Interviewer: What is the target?

Designer: It is LptE, the lipopolysaccharide assembly lipoprotein of Helicobacter anatolicus. The site spans helices, strands and loops, mixing hydrophobic patches with acidic side chains.

Interviewer: The target sequence is: MKKFFLALTLFFMGCGYYPISHYSKKSLGDLVYVDLRINLSNTESSVELKDILNKAIVARFQRRLAEKDQADSIINLFLRTASDTSIATDTNGFTTFYRVNVEIVFNYENRFGKKGEFANAAYSDYAVSLEDPLITYSNRLEAIKEASIQCIDKFLAQMAYEGR

The starting minibinder, 66 residues long, is: MSEEEKEKKRRERMRKMGKRFRRLLAERTEERLGGREASPEEAKKVFDEVFLQLLEEIYIEYKRQQ

In silico complex, binder last:
């Protein structure tokens, strides 16, 4: 059985890989319940940030997402930081690109009561428009989503290693 | 109203919003510094903090008007 699956995997090595989420199933199970928490110093933006982070969760977990009573594991995501650093300026010294650094803490518990915690960080860059701050805001939200997906991918890799 | 007229009004609204953004950014950065002789690093940190705070405020205000 295992040798047959290994041969199949080697057959496709040049064109594609199993998704990282496939290998995390031994530690997390097939279905997961994900709860997102955000600790913000500025509460007025929390709705938009929570929406974009939920989209990142959906993008990475997809059909593995389930209600708490159907899930094999519970995962708590806590956004610890989202901080921006100027990485490019124009000739007048105005920032033209920011790097947003995101750190997310993952707490998990499977149906057997095994628990763990990982902190993961990632970044994404976004362009500034001084003429249109709504575009800049949208770019920043997309950058946070992209960095958050990277944090989730790191978590799934950690879970795949744990399930060895 | 034609599609051309709608787009013209939209661009003017964005231009006004951009002018307000730049004005408030300068005003709030100066206010936040409080002191006179901030280092370049300190001034840039304050500028970036004000930038992000103001960006969020303008978006929320815009959304409430929709």

How do they meet?

Designer: The binder's first helix lies against target Leu130 through Leu134. Its second runs from target Thr95 and Tyr98 past Tyr137 to Glu48. All structures and outcomes here come from computation, not from experimental measurement.

Interviewer: What happens with Phe21Ser + Leu55Met + Glu56Gln?

Designer: Binder Phe21 and Leu55 share target Pro133; Leu55 also touches Thr136 and Tyr137, and binder Glu56 hydrogen-bonds to target Ser45. The mutant ranks lower than the start, which remains the parent. It has no reliable pose, and no single substitution can be blamed.

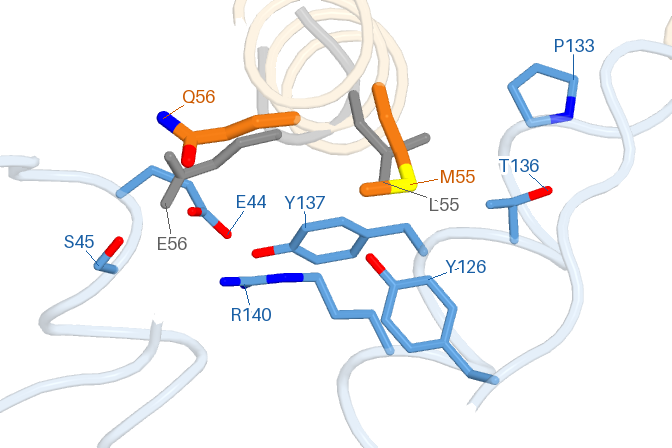
Leu55Met + Glu56Gln near target Ser45, Pro133 and Tyr137, with old side chains gray, new ones orange and target residues blue. Only one of the repeated predictions is pictured each time, with dashes for its possible hydrogen bonds; a bond that most other predictions lack is treated as absent in the text.

Interviewer: And Asp48Asn + Leu52Tyr + Leu55Phe, along the second helix?

Designer: Asp48 hydrogen-bonds to target Tyr98, Leu52 rests on target Asp84, and Leu55 covers the Pro133 patch. Predicted affinity decreases, so the parent stays. The binder's placement is too uncertain to show why.

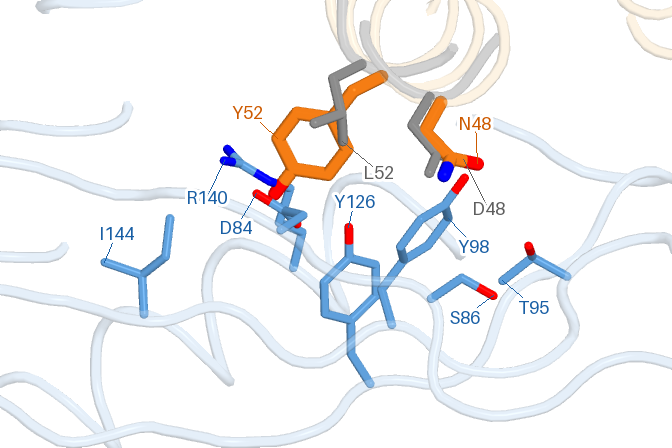
Asp48Asn + Leu52Tyr, overlaid on the parent's pose, near target Asp84, Tyr98 and Arg140.

Interviewer: What about Leu52Arg alone, replacing that contact with target Asp84?

Designer: It is a predicted loss, without a dependable pose. Arginine might seem a natural partner for aspartate, but nearby target Arg140 may repel it.

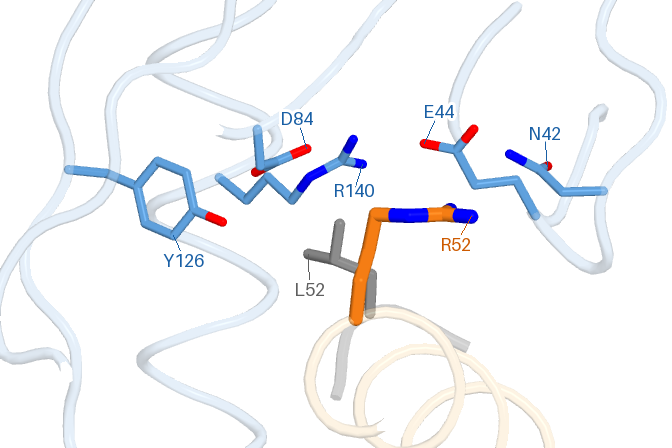
Leu52Arg beside target Asp84, Tyr126 and Arg140.

Interviewer: And Leu52Phe, at the same leucine?

Designer: Predicted affinity increases, making this the parent. Phe52 keeps target Asp84 and also reaches Tyr98 and Arg140, so a broad, uncharged ring probably fills the space better. The earlier tyrosine carried a hydroxyl and came with other substitutions, so it was no clean test of a ring.

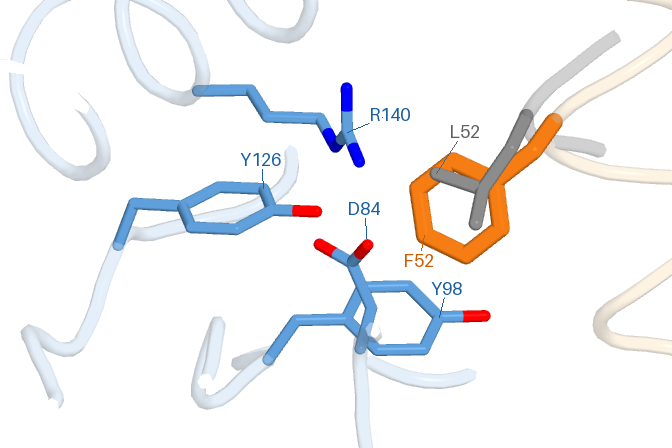
Leu52Phe among target Asp84, Tyr98 and Arg140.

Interviewer: How does Arg10Asp + Met14Arg + Ala26Leu fare?

Designer: Of these first-helix residues, only Met14 has a steady contact, with target Asp132. The mutant is expected to be a stronger binder and becomes the parent. Arg14 forms a salt bridge with Asp132 and touches target Leu134, Leu26 meets target Phe94, and Asp10 stays out of contact. Charge pairing and hydrophobic burial could both contribute.

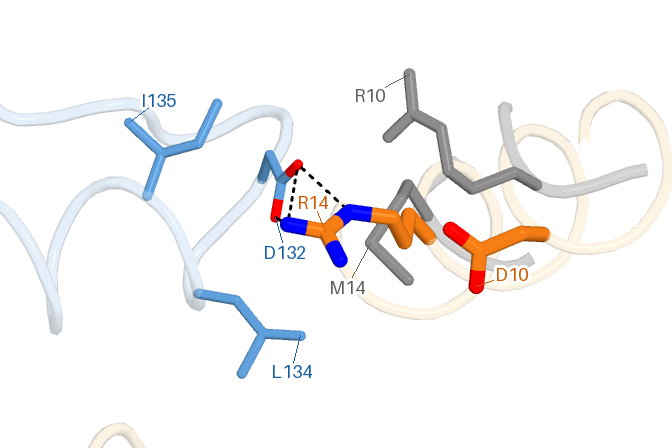
Met14Arg + Arg10Asp, with target Asp132, Leu134 and Ile135.

Interviewer: What of Arg14Phe + Lys44Tyr + Glu56His?

Designer: Arg14 holds that salt bridge, Lys44 leans on target Ser86, and Glu56 hydrogen-bonds to target Thr43 and Ser45. The predicted loss is large, and no trustworthy pose emerges. Removing several polar interactions together may be responsible.

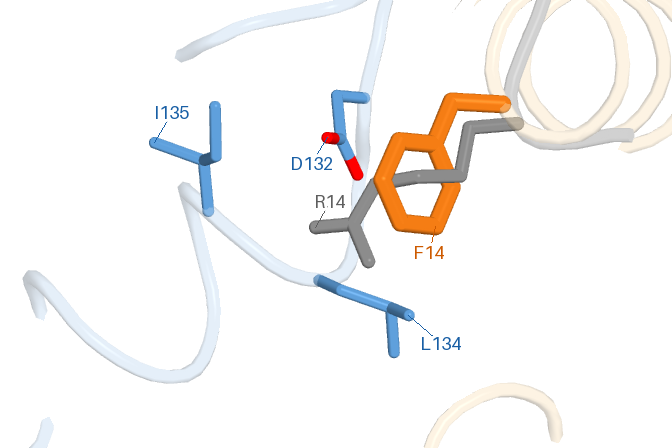
Arg14Phe near target Asp132, Leu134 and Ile135.

Interviewer: And Lys8Arg?

Designer: Lys8, early in the first helix, has no lasting target contact. The ranking is essentially unchanged, and lysine stays. Arginine keeps the charge and likewise finds no partner.

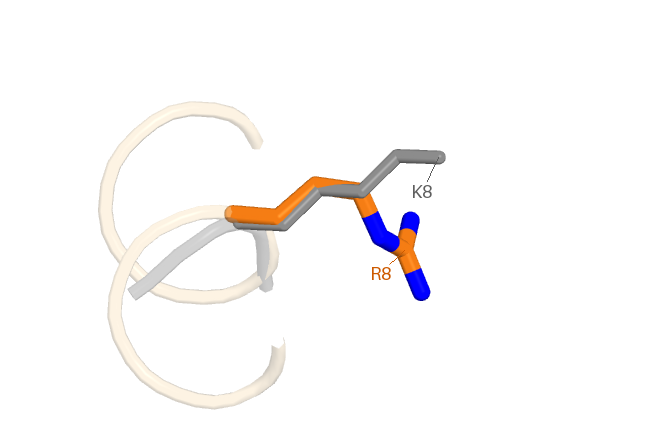
Lys8Arg, with no target residue close enough to draw.

Interviewer: What does the reversal Arg14Met do?

Designer: It replaces the arginine lying against target Asp132 and Leu134. Predicted affinity decreases. Methionine still touches Asp132 but loses the salt bridge and Leu134, suggesting that arginine contributed to the earlier predicted gain.

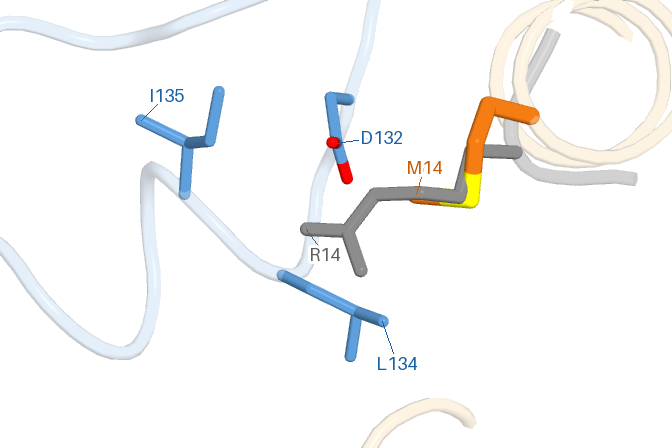
Arg14Met beside target Asp132 and Leu134.

Interviewer: How about Gly18Met?

Designer: This first-helix glycine only grazes target Leu130, Glu131 and Pro133. The mutant ranks lower. Methionine settles against Leu130 and Glu131, and binder Tyr59 gains target Leu134, but binder Arg14 and Arg22 lose their packing against Leu134 and Leu130, respectively. The added bulk may displace its neighbors.

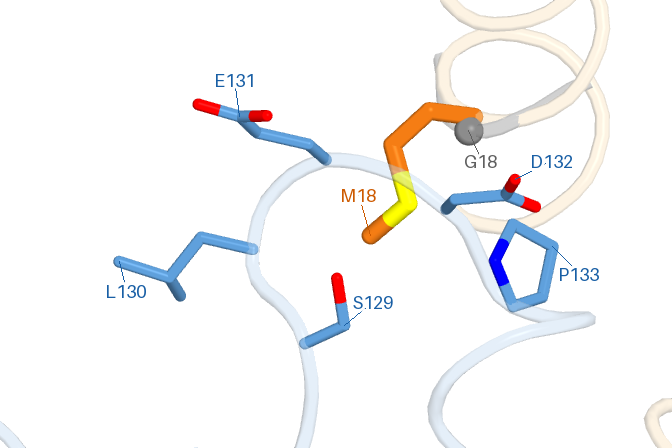
Gly18Met near target Leu130, Glu131 and Pro133.

Interviewer: And Lys63Val, near the second helix's end?

Designer: In the parent, Lys63 just brushes target Glu44 and Glu48. Predicted affinity holds about level, so lysine is retained. Valine skims Glu44, while binder Arg22 picks up target Phe94. The charge here seems dispensable.

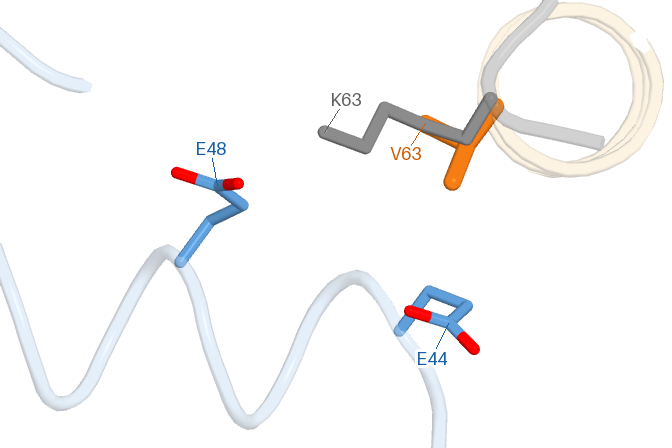
Lys63Val with target Glu44 and Glu48.

Interviewer: What comes of Arg13Leu?

Designer: Arg13, in the first helix, makes no consistent target contact. The mutant ranks higher and becomes the parent. Leucine makes none either, and binder Met17 loses target Pro133 and Leu134, so the contacts do not explain the result.

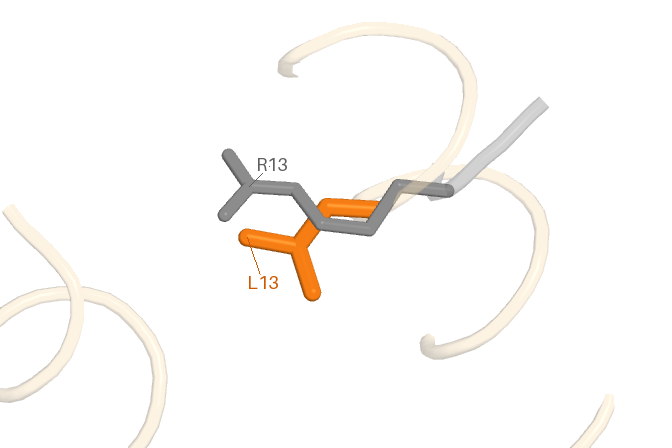
Arg13Leu, with no target residue within drawing distance.

Interviewer: And Gly18Phe + Ile58Met + Tyr62Leu?

Designer: Gly18 skirts the target's Leu130 loop, while second-helix Ile58 and Tyr62 rest on target Pro133 and Leu134. Predicted affinity decreases sharply, and the binder cannot be placed reliably. Crowding at position 18 would fit the methionine result, though the other substitutions may matter too.

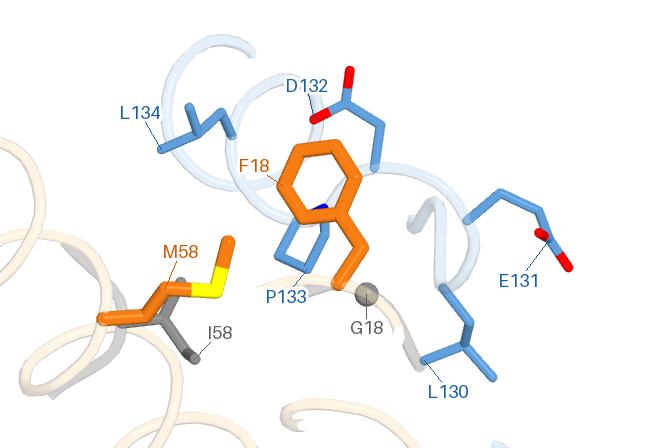
Gly18Phe + Ile58Met near target Leu130, Pro133 and Leu134.

Interviewer: What about Arg14Val, at the residue paired with target Asp132?

Designer: This mutant is expected to be a weaker binder. Valine touches Asp132 but cannot pair with its charge and misses target Leu134. Binder Met17 and Glu56 gain packing against target Leu134 and Ser45, apparently without compensating.

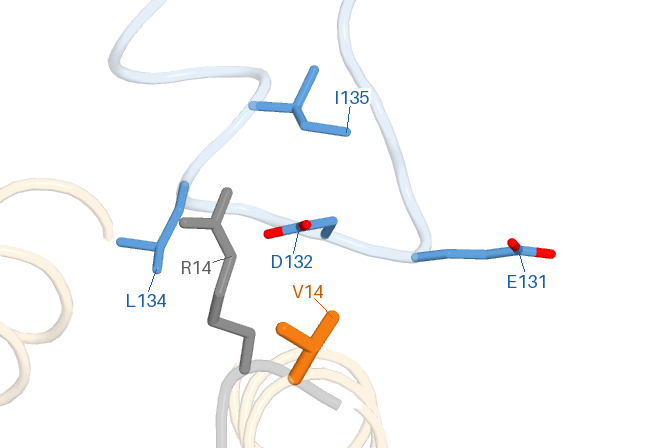
Arg14Val beside target Glu131, Asp132 and Leu134.

Interviewer: How does Arg14Phe + Lys44Arg + Ile60Leu compare?

Designer: Arg14 bridges to target Asp132, while Lys44 and Ile60 now lightly touch target Ser86 and Glu44. It ranks below the parent. Phe14 keeps the packing without the salt bridge, and Leu60 has no steady partner. Arg44 hydrogen-bonds to target Thr95 and the Gly93 backbone, and binder Glu56 to the target's Ser45 backbone. The missing charge pair may outweigh those additions.

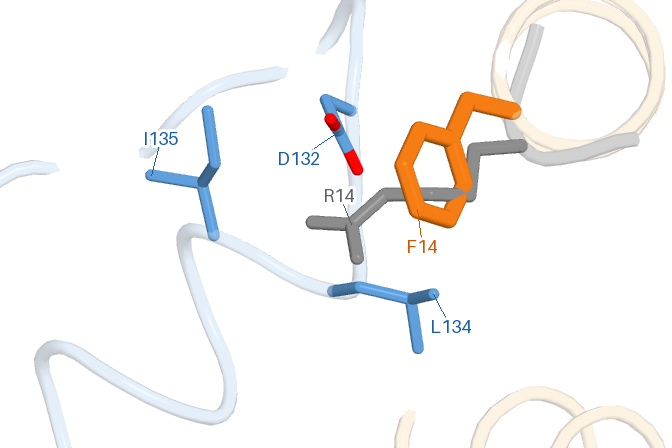
Arg14Phe with target Asp132, Leu134 and Ile135.

Interviewer: And Lys44Ser alone, where lysine grazes target Ser86?

Designer: Predicted affinity decreases. Serine loses touch with the target, although binder Ile60 gains packing against target Glu44. Reach or charge may matter, but so faint a contact explains little.

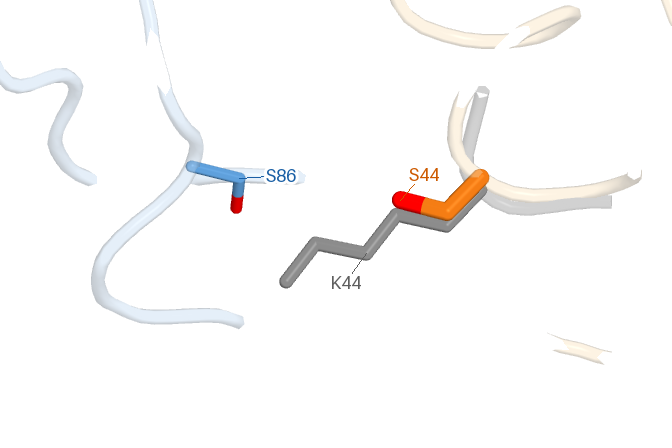
Lys44Ser near target Ser86.

Interviewer: What does Arg14Met do in this parent, which carries Leu13?

Designer: Arginine again starts out against target Asp132 and Leu134. This time the predicted loss is large. Methionine touches both, which points to the salt bridge as the missing ingredient. The contacts do not show why the penalty is greater here.

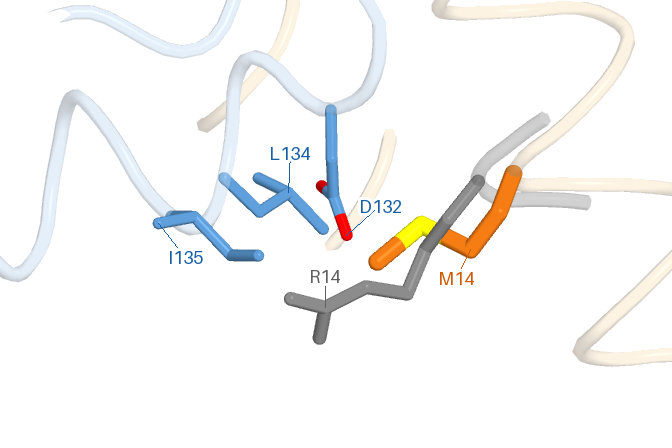
Arg14Met near target Asp132, Leu134 and Ile135.

Interviewer: And Phe47Tyr + Gln53Glu, in the second helix?

Designer: Phe47 lies against target Phe94, and Gln53 has no regular target partner. The result is a predicted gain, and both are kept. Tyr47 retains Phe94, touches target Thr95 and hydrogen-bonds to its backbone, while Glu53 stays unengaged. Binder Glu56 gains a hydrogen bond to the target's Ser45 backbone, and Ile60 settles on target Glu44. The new hydroxyl is a plausible cause, but neither substitution is tested alone.

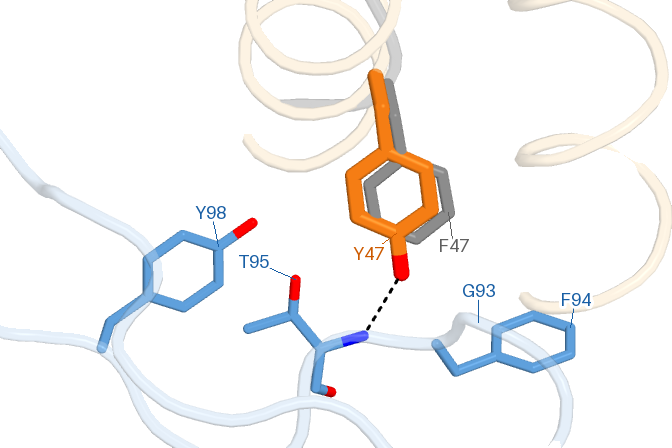
Phe47Tyr beside target Phe94, Thr95 and Tyr98.

Interviewer: Which design ranks highest overall?

Designer: The one carrying Arg10Asp + Arg13Leu + Met14Arg + Ala26Leu + Phe47Tyr + Leu52Phe + Gln53Glu. It ranks far above the start, with a confidently predicted interface. Its sequence is: MSEEEKEKKDRELRRKMGKRFRRLLLERTEERLGGREASPEEAKKVYDEVFFELLEEIYIEYKRQQ

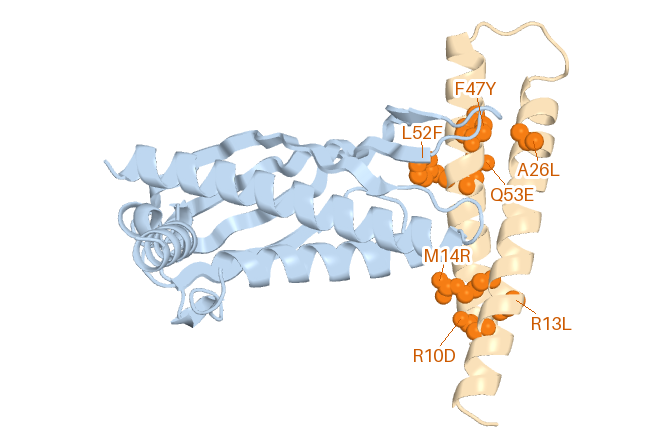
The whole final complex, with the target pale blue, the binder pale orange and side chains that differ from the start as orange spheres.

Interviewer: So what does this target want from a binder?

Designer: The predictions most clearly favor arginine at binder position 14, pairing with target Asp132, and phenylalanine at 52, against target Asp84, Tyr98 and Arg140. Leucine at 13 is also favored, for unclear reasons.

Other positions carry the modelled interface without being tested singly. Binder Leu25, Leu26 and Tyr47 surround target Phe94. Hydrophobic Phe21, Phe51, Leu55, Ile58 and Tyr62 cover the target's Pro133 to Tyr137 stretch. Binder Arg22, Asp48, Glu56 and Tyr59 supply hydrogen bonds to target Leu130, Tyr98, Ser45 and Glu48, respectively.

The predictions disfavor uncharged replacements at binder position 14, arginine at 52, bulk at 18 and shortening Lys44 to serine. Added contacts do not ensure a higher ranking, particularly when existing ones are lost in exchange.